# A nanobody against a cyanobacterial thioredoxin

The binder covers a patch of this Cyanobacteriota thioredoxin built around the tryptophan-cysteine-glycine-proline motif, with positively charged helical residues on one side and exposed loop backbone on the other.

Target sequence: MVLSVNEHTFKQAVLEADGLVLVSFGTPWCGPCRILSKYLNRIDEDATHQMKVVQVNADENFKLAHDYRLKQIPTLILFDQGEVIQRIETFESRTLIREQLQAILEQVPHSA

Starting nanobody: QVQLVESGGGLVQAGGSLRLSCAASGRTSGIWEMGWFRQAQGKEREFVATIDTEDGSTYYTNSVKGRFTISRDDATNTVYLQMNSLKPEDTAIYYCAALLEGYIVYYGRPDGSFYWGQGTQVTVSS

Backbone model:
Amino acid sequence: MVLSVNEHTFKQAVLEADGLVLVSFGTPWCGPCRILSKYLNRIDEDATHQMKVVQVNADENFKLAHDYRLKQIPTLILFDQGEVIQRIETFESRTLIREQLQAILEQVPHSA
Amino acid sequence: QVQLVESGGGLVQAGGSLRLSCAASGRTSGIWEMGWFRQAQGKEREFVATIDTEDGSTYYTNSVKGRFTISRDDATNTVYLQMNSLKPEDTAIYYCAALLEGYIVYYGRPDGSFYWGQGTQVTVSS
């Protein structure tokens, strides 16, 4: 299950992490966010990916939503050693959700 | 274009039940999910429940879990909201909503992200 982070835990969980962290911004009422969350849970449970996955409920974390200029949901932000290296907002279809996640995973080291 | 028609609202005493329905017509093949939002007097529209049109998975806001059940009839493109153990706090206009593939969902603005029905009033008296 993907860890939920908030404005009090974000620095430690994301900014101070030693590697890749994929952050998903969304809301519970957002259908595409829930679909993305299902895929992210599978990725988080797959021990071969060297990437931490966390989620942020934007309705409960206004400061984080503002700090990262959230406009569309879901929004994925990939951090590497605390720095943003990619931001993805194109999740208008189930096909796009799968394609965007596959593209992210192609950037992630595997222990295979 | 999609048209959504709600029915089933009304006045009910606390503890009672109502069943809302929403029939979708028009270009329904592109509907990704259907659901219900509600708006109480003087408040913003809030999410209640949704159902995915492909796999039937459901999601509910916390305040209605265990009391409300969303279901779908694929043959008629109709979703239902069975509302049990109603409380005065459930009083609102209930809106059917449909999210079509290709639509962007905007943070903080759910009413701009969906097709909406006209709404049906649910009033729960104490």

Numbering is sequential along each chain and follows no antibody scheme. The binder's CDR3 lies across target W29, P32 and the L70 to I73 loop, while acidic residues in CDR1 and CDR2 meet target R34, K38 and R94. All structures and effects here come from computation, not experiment. Each step starts from the working design, the best so far.

## Step 1

The variant with E33->R, S57->R, Y106->Q and Y107->D is predicted to have far lower affinity. It has no reliable pose, but previously binder E33 paired with target R34, and S57 hydrogen-bonded to target K38. Arginines there plausibly repel the target, while aspartate gives up binder Y107's ring packing. The starting design stays.

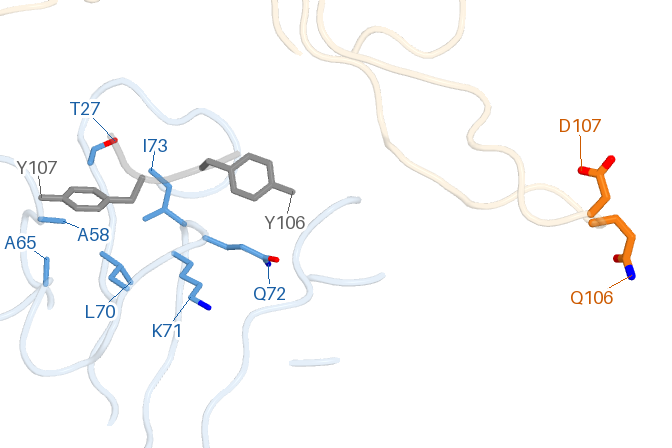
Y107->D and Y106->Q overlaid on the earlier pose near target A58, L70 and Q72, with old side chains gray, new ones orange and target residues blue. Only one of the repeated predictions is pictured each time, with dashes for its possible hydrogen bonds; the text counts only contacts that most of the models share.

## Step 2

Under W32->I, Y103->R, D111->E and F114->Y, the modelled interface becomes stronger. Binder Y114 packs against target W29, which phenylalanine only grazed, and hydrogen-bonds to the W29 and G31 backbone. Binder I32 trades tryptophan's broad packing for a backbone hydrogen bond to target R94, while R103 and E111 make little or no contact. The added hydroxyl may help, though it is not tested alone. All four changes enter the working design.

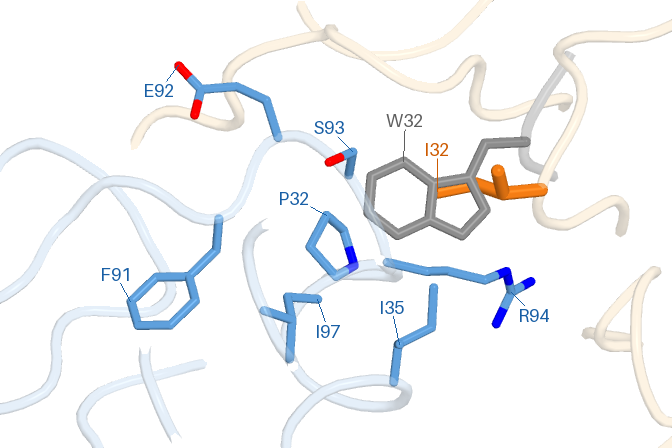
W32->I beside target P32, I35 and R94.

## Step 3

The predicted binding call for Y106->Q, Y107->F, P110->R and Y114->G is a large loss. No dependable pose emerges. Binder P110 and Y114 both rested against target W29, so stripping that tryptophan's partners is one possible cause. None is kept.

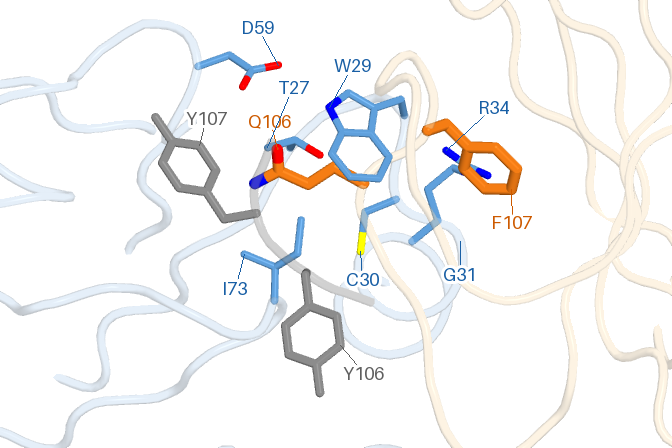
Y107->F and Y106->Q overlaid on the earlier pose, with target W29, D59 and I73.

## Step 4

With E54->S and L99->E present, the binder's hold is expected to loosen greatly. Binder E54 formed a salt bridge with target R94, and L99 lay against target G31 and P32. Serine cannot keep that bridge, but the variant's pose is uncertain and the two effects cannot be separated. The pair is dropped.

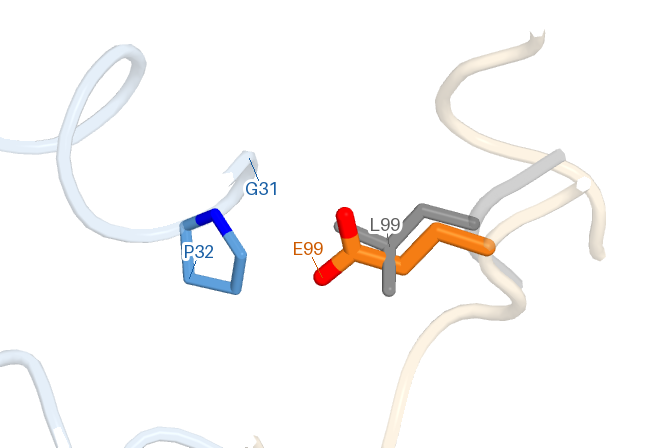
L99->E beside target G31 and P32.

## Step 5

The variant with I32->L and D52->L is predicted to roughly preserve affinity. Binder position 52 exchanges salt bridges to target K38 and R94 for packing against G31 and R34, while binder L32 makes only glancing contact. Binder E54 picks up target K38, perhaps compensating. The working design stays.

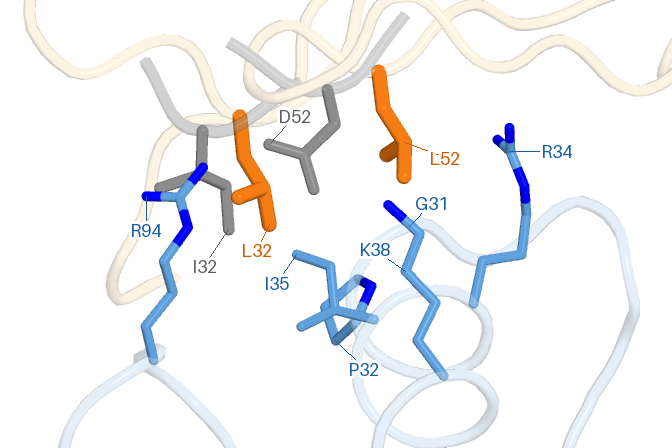
D52->L and I32->L near target R34, K38 and R94.

## Step 6

Under G102->L, G108->L, P110->I and Y114->R, the computed interface becomes much weaker, with no trustworthy pose. Binder G102 shared a backbone hydrogen bond with target E92, and the other three bordered target W29. Replacing glycines and a proline could reshape CDR3, and arginine cannot reproduce tyrosine's ring packing. All are discarded.

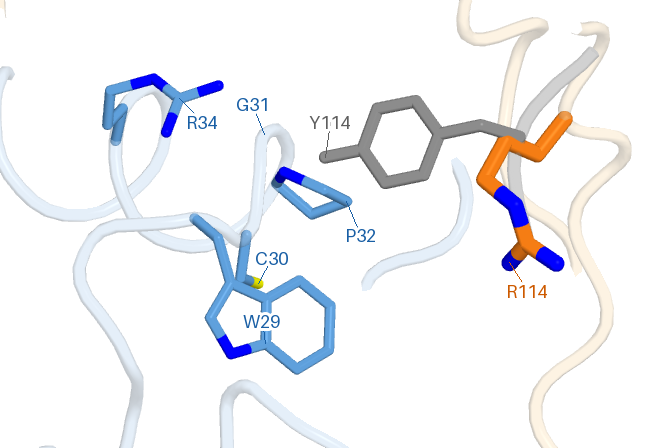
Y114->R overlaid on the earlier pose near target W29, G31 and R34.

## Step 7

For T50->E and P110->L, the predicted binding call is a loss. Binder E50 turns a hydrogen bond with target R34 into a salt bridge, but L110 loses proline's contact with target W29. The new charge pair apparently does not repay the cost, and neither change stays.

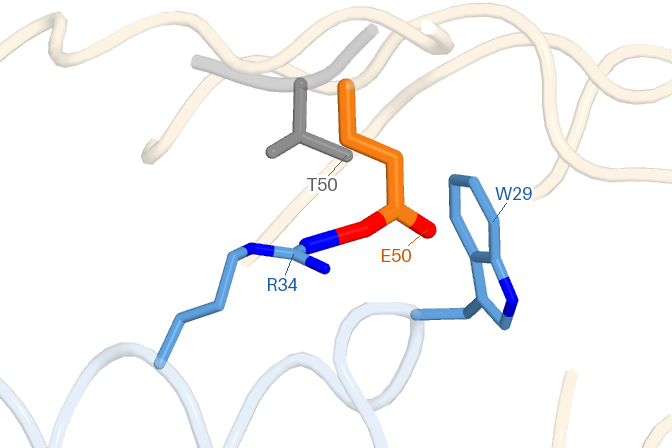
T50->E near target W29 and R34.

## Step 8

Given G102->Q, R103->P, Y106->G and Y107->W, the binder's hold is predicted to loosen sharply. The variant cannot be placed with confidence. Glycine removes the binder ring that lay on target Q72, and tryptophan may be too large for Y107's site against target A58, A65 and L70. Nothing carries forward.

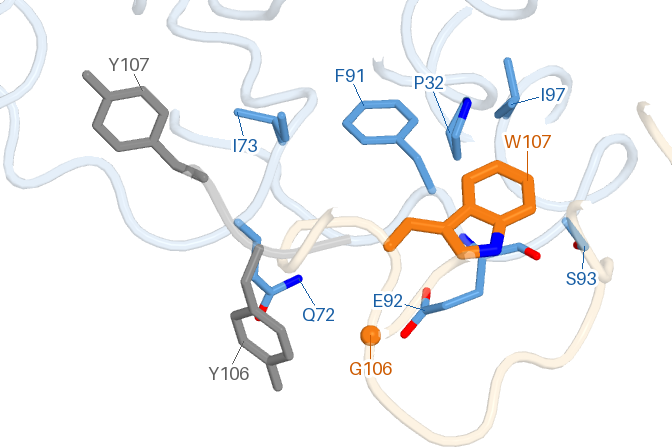
Y107->W and Y106->G overlaid on the earlier pose, with target Q72, I73 and E92.

## Step 9

The combination I32->Q, Y59->Q, R103->A and V105->Y is computed to lower affinity. Binder Y105 keeps the backbone hydrogen bond to target I73 but loses valine's packing against W29, as does binder Y114 its own. A compact side chain probably fits better here, though the other changes may contribute. The set is dropped.

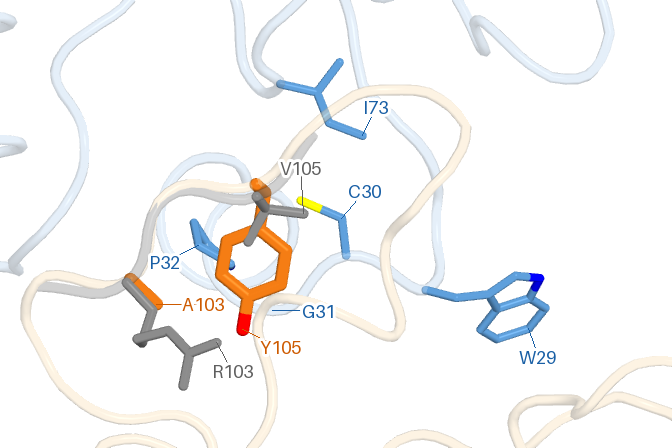
V105->Y and R103->A near target W29, P32 and I73.

## Step 10

Under E54->T and Y107->T, the predicted interface becomes far weaker, leaving no credible pose. Threonine has neither the charge that paired binder E54 with target R94 nor the reach that took binder Y107 to target A58. Either loss could matter, and neither change is kept.

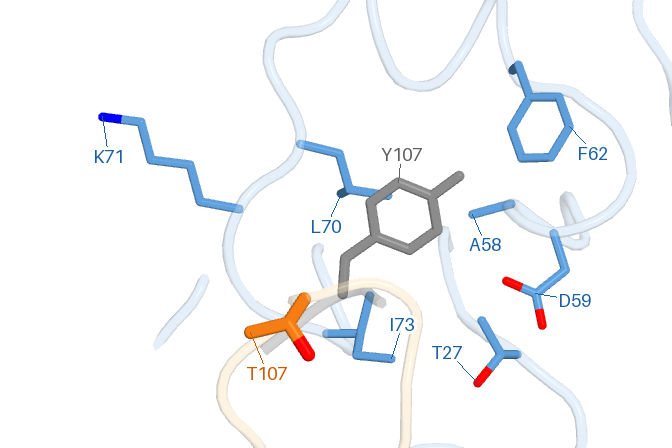
Y107->T overlaid on the earlier pose near target A58, L70 and K71.

## Step 11

The computed binding call for R103->Q, Y106->F, Y107->R and Y114->F is a loss. Much of the packing survives, but binder R107 hydrogen-bonds to the backbone of target L70 instead of A58, and binder F114 cannot bond to target W29 and G31. This suggests that those two tyrosine hydroxyls are useful. The working design stands.

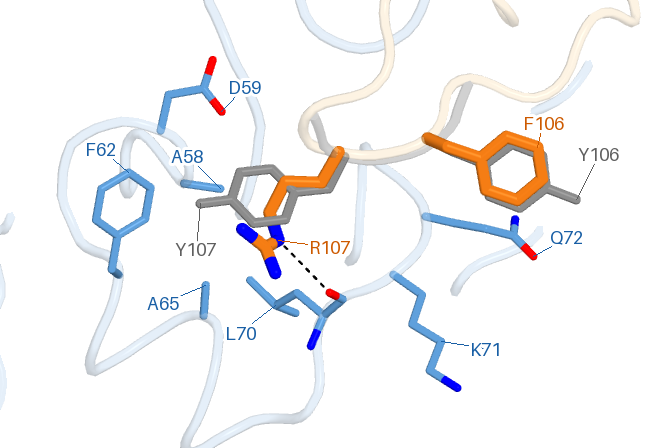
Y107->R and Y106->F near target A58, L70 and Q72.

## Step 12

With T50->V, L99->M, E101->Q and Y106->L, the binder's hold is expected to loosen. Binder V50 lacks the hydroxyl that bonded to target R34, and the other three lose close packing against target G31, S93 and Q72, respectively. Several small losses may add up. None is retained.

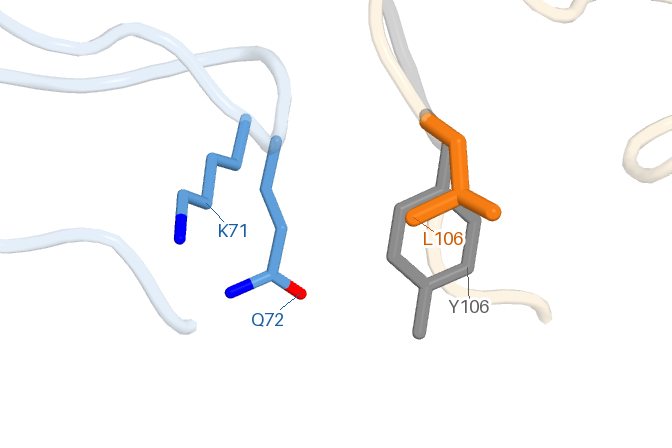
Y106->L beside target K71 and Q72.

## Step 13

The variant with R103->Y, I104->T, Y106->P and Y107->F is predicted to have lower affinity. Binder Y103 gains broad packing around target F91 to R94, but binder positions 102, 107 and 114 lose hydrogen bonds to the backbone of target E92, A58 and W29, respectively. Extra packing seemingly cannot replace them, and the variant is set aside.

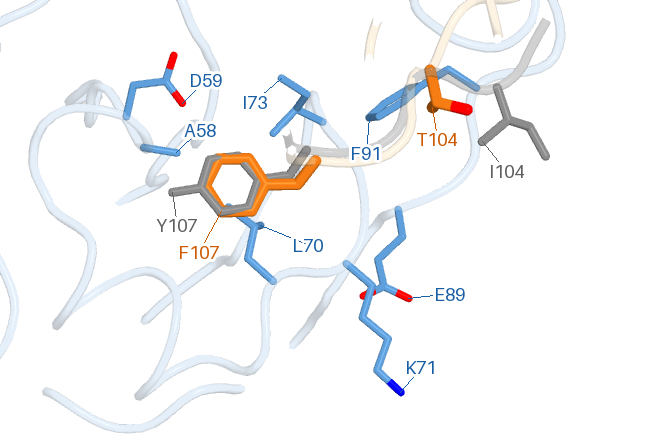
Y107->F and I104->T near target A58, I73 and F91.

## Step 14

Under E33->S and L99->E, the modelled interface becomes much stronger. Where leucine only packed, binder E99 hydrogen-bonds to the backbone of target G31 and forms a salt bridge with R34. Binder S33 now hydrogen-bonds to that arginine in place of E33's bridge. Binder D52 also switches from target R94 to R34, T50 loses its bond to R34, and framework N62 reaches target E60.

L99->E also appeared in step 4, with binder E33 present and E54 replaced. Serine at 33 may relieve crowding between acids, though keeping E54 could also explain the difference. Both changes join the working design.

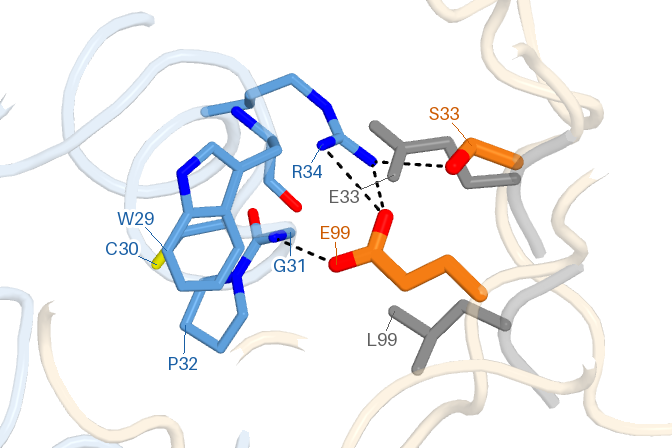
L99->E and E33->S near target G31 and R34, with the old binder overlaid on the new pose.

## Step 15

For Y59->F and R103->Y, the predicted binding call is a large loss. Binder F59 still lies against target R34, and position 103 only brushes the target before and after. The contacts do not explain this result. Both changes are dropped.

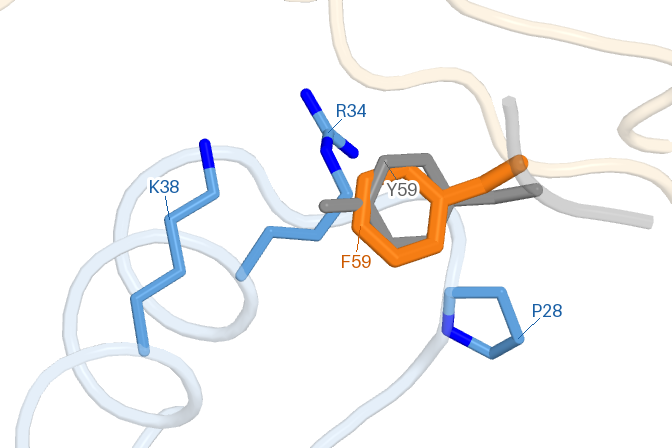
Y59->F near target P28, R34 and K38.

## Step 16

With G30->S, E54->S, R103->W and Y114->F present, the binder's hold is predicted to loosen greatly. Binder positions 30 and 103 make little or no contact either way. However, S54 loses the salt bridge to target R94, F114 loses the hydrogen bond to target W29, and binder I104 leaves target E92. The polar losses are plausible causes, and nothing is kept.

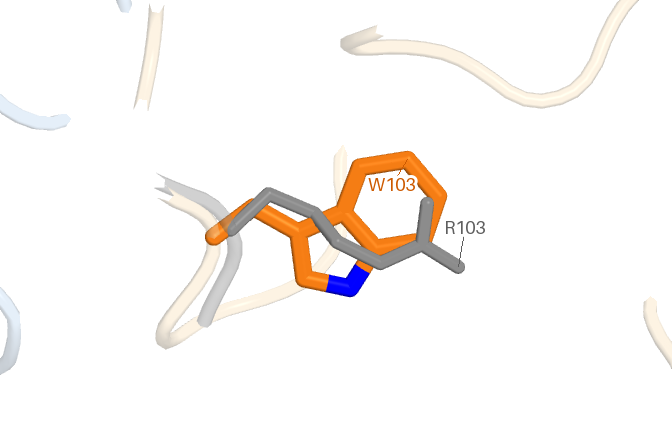
R103->W, with no target residue close enough to draw.

## The resulting design

The best design comes from step 14 and is predicted to bind far better than the start, with a confidently modelled interface. It carries W32->I, E33->S, L99->E, Y103->R, D111->E and F114->Y.

Final sequence: QVQLVESGGGLVQAGGSLRLSCAASGRTSGIISMGWFRQAQGKEREFVATIDTEDGSTYYTNSVKGRFTISRDDATNTVYLQMNSLKPEDTAIYYCAAELEGRIVYYGRPEGSYYWGQGTQVTVSS

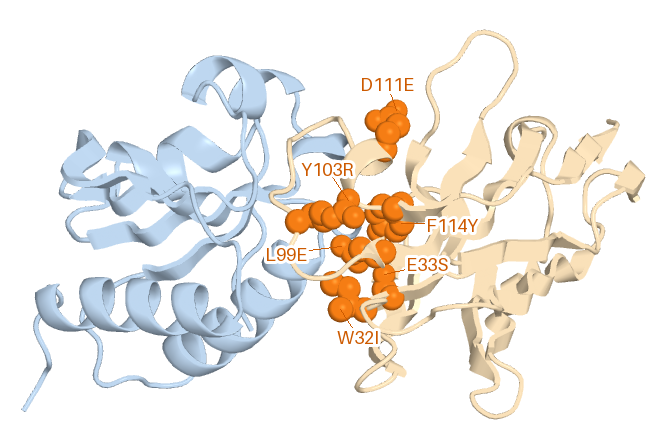
The final complex, with the target pale blue, the binder pale orange and side chains that differ from the start as orange spheres.

## What this target wants

The predictions favor well-placed acids facing target R34, K38 and R94: binder D52, E54, D55 and E99, with a small polar residue at 33. Around target W29 they favor a nonpolar enclosure of binder F37, F47, compact V105, P110 and Y114, whose hydroxyl can also reach the target backbone. Along the neighboring loop, binder V105 and Y107 pair backbone to backbone with target I73 and K71, binder I104 and Y106 cover target Q72, and tyrosine at 107 supplies both ring packing and a hydrogen bond to target A58.

Because changes always come in groups, these preferences are inferences. Still, the predictions argue against positive charge facing the basic patch, removing the acid at binder 54, crowding target W29, and replacing binder P110 or the tyrosines at 106, 107 and 114.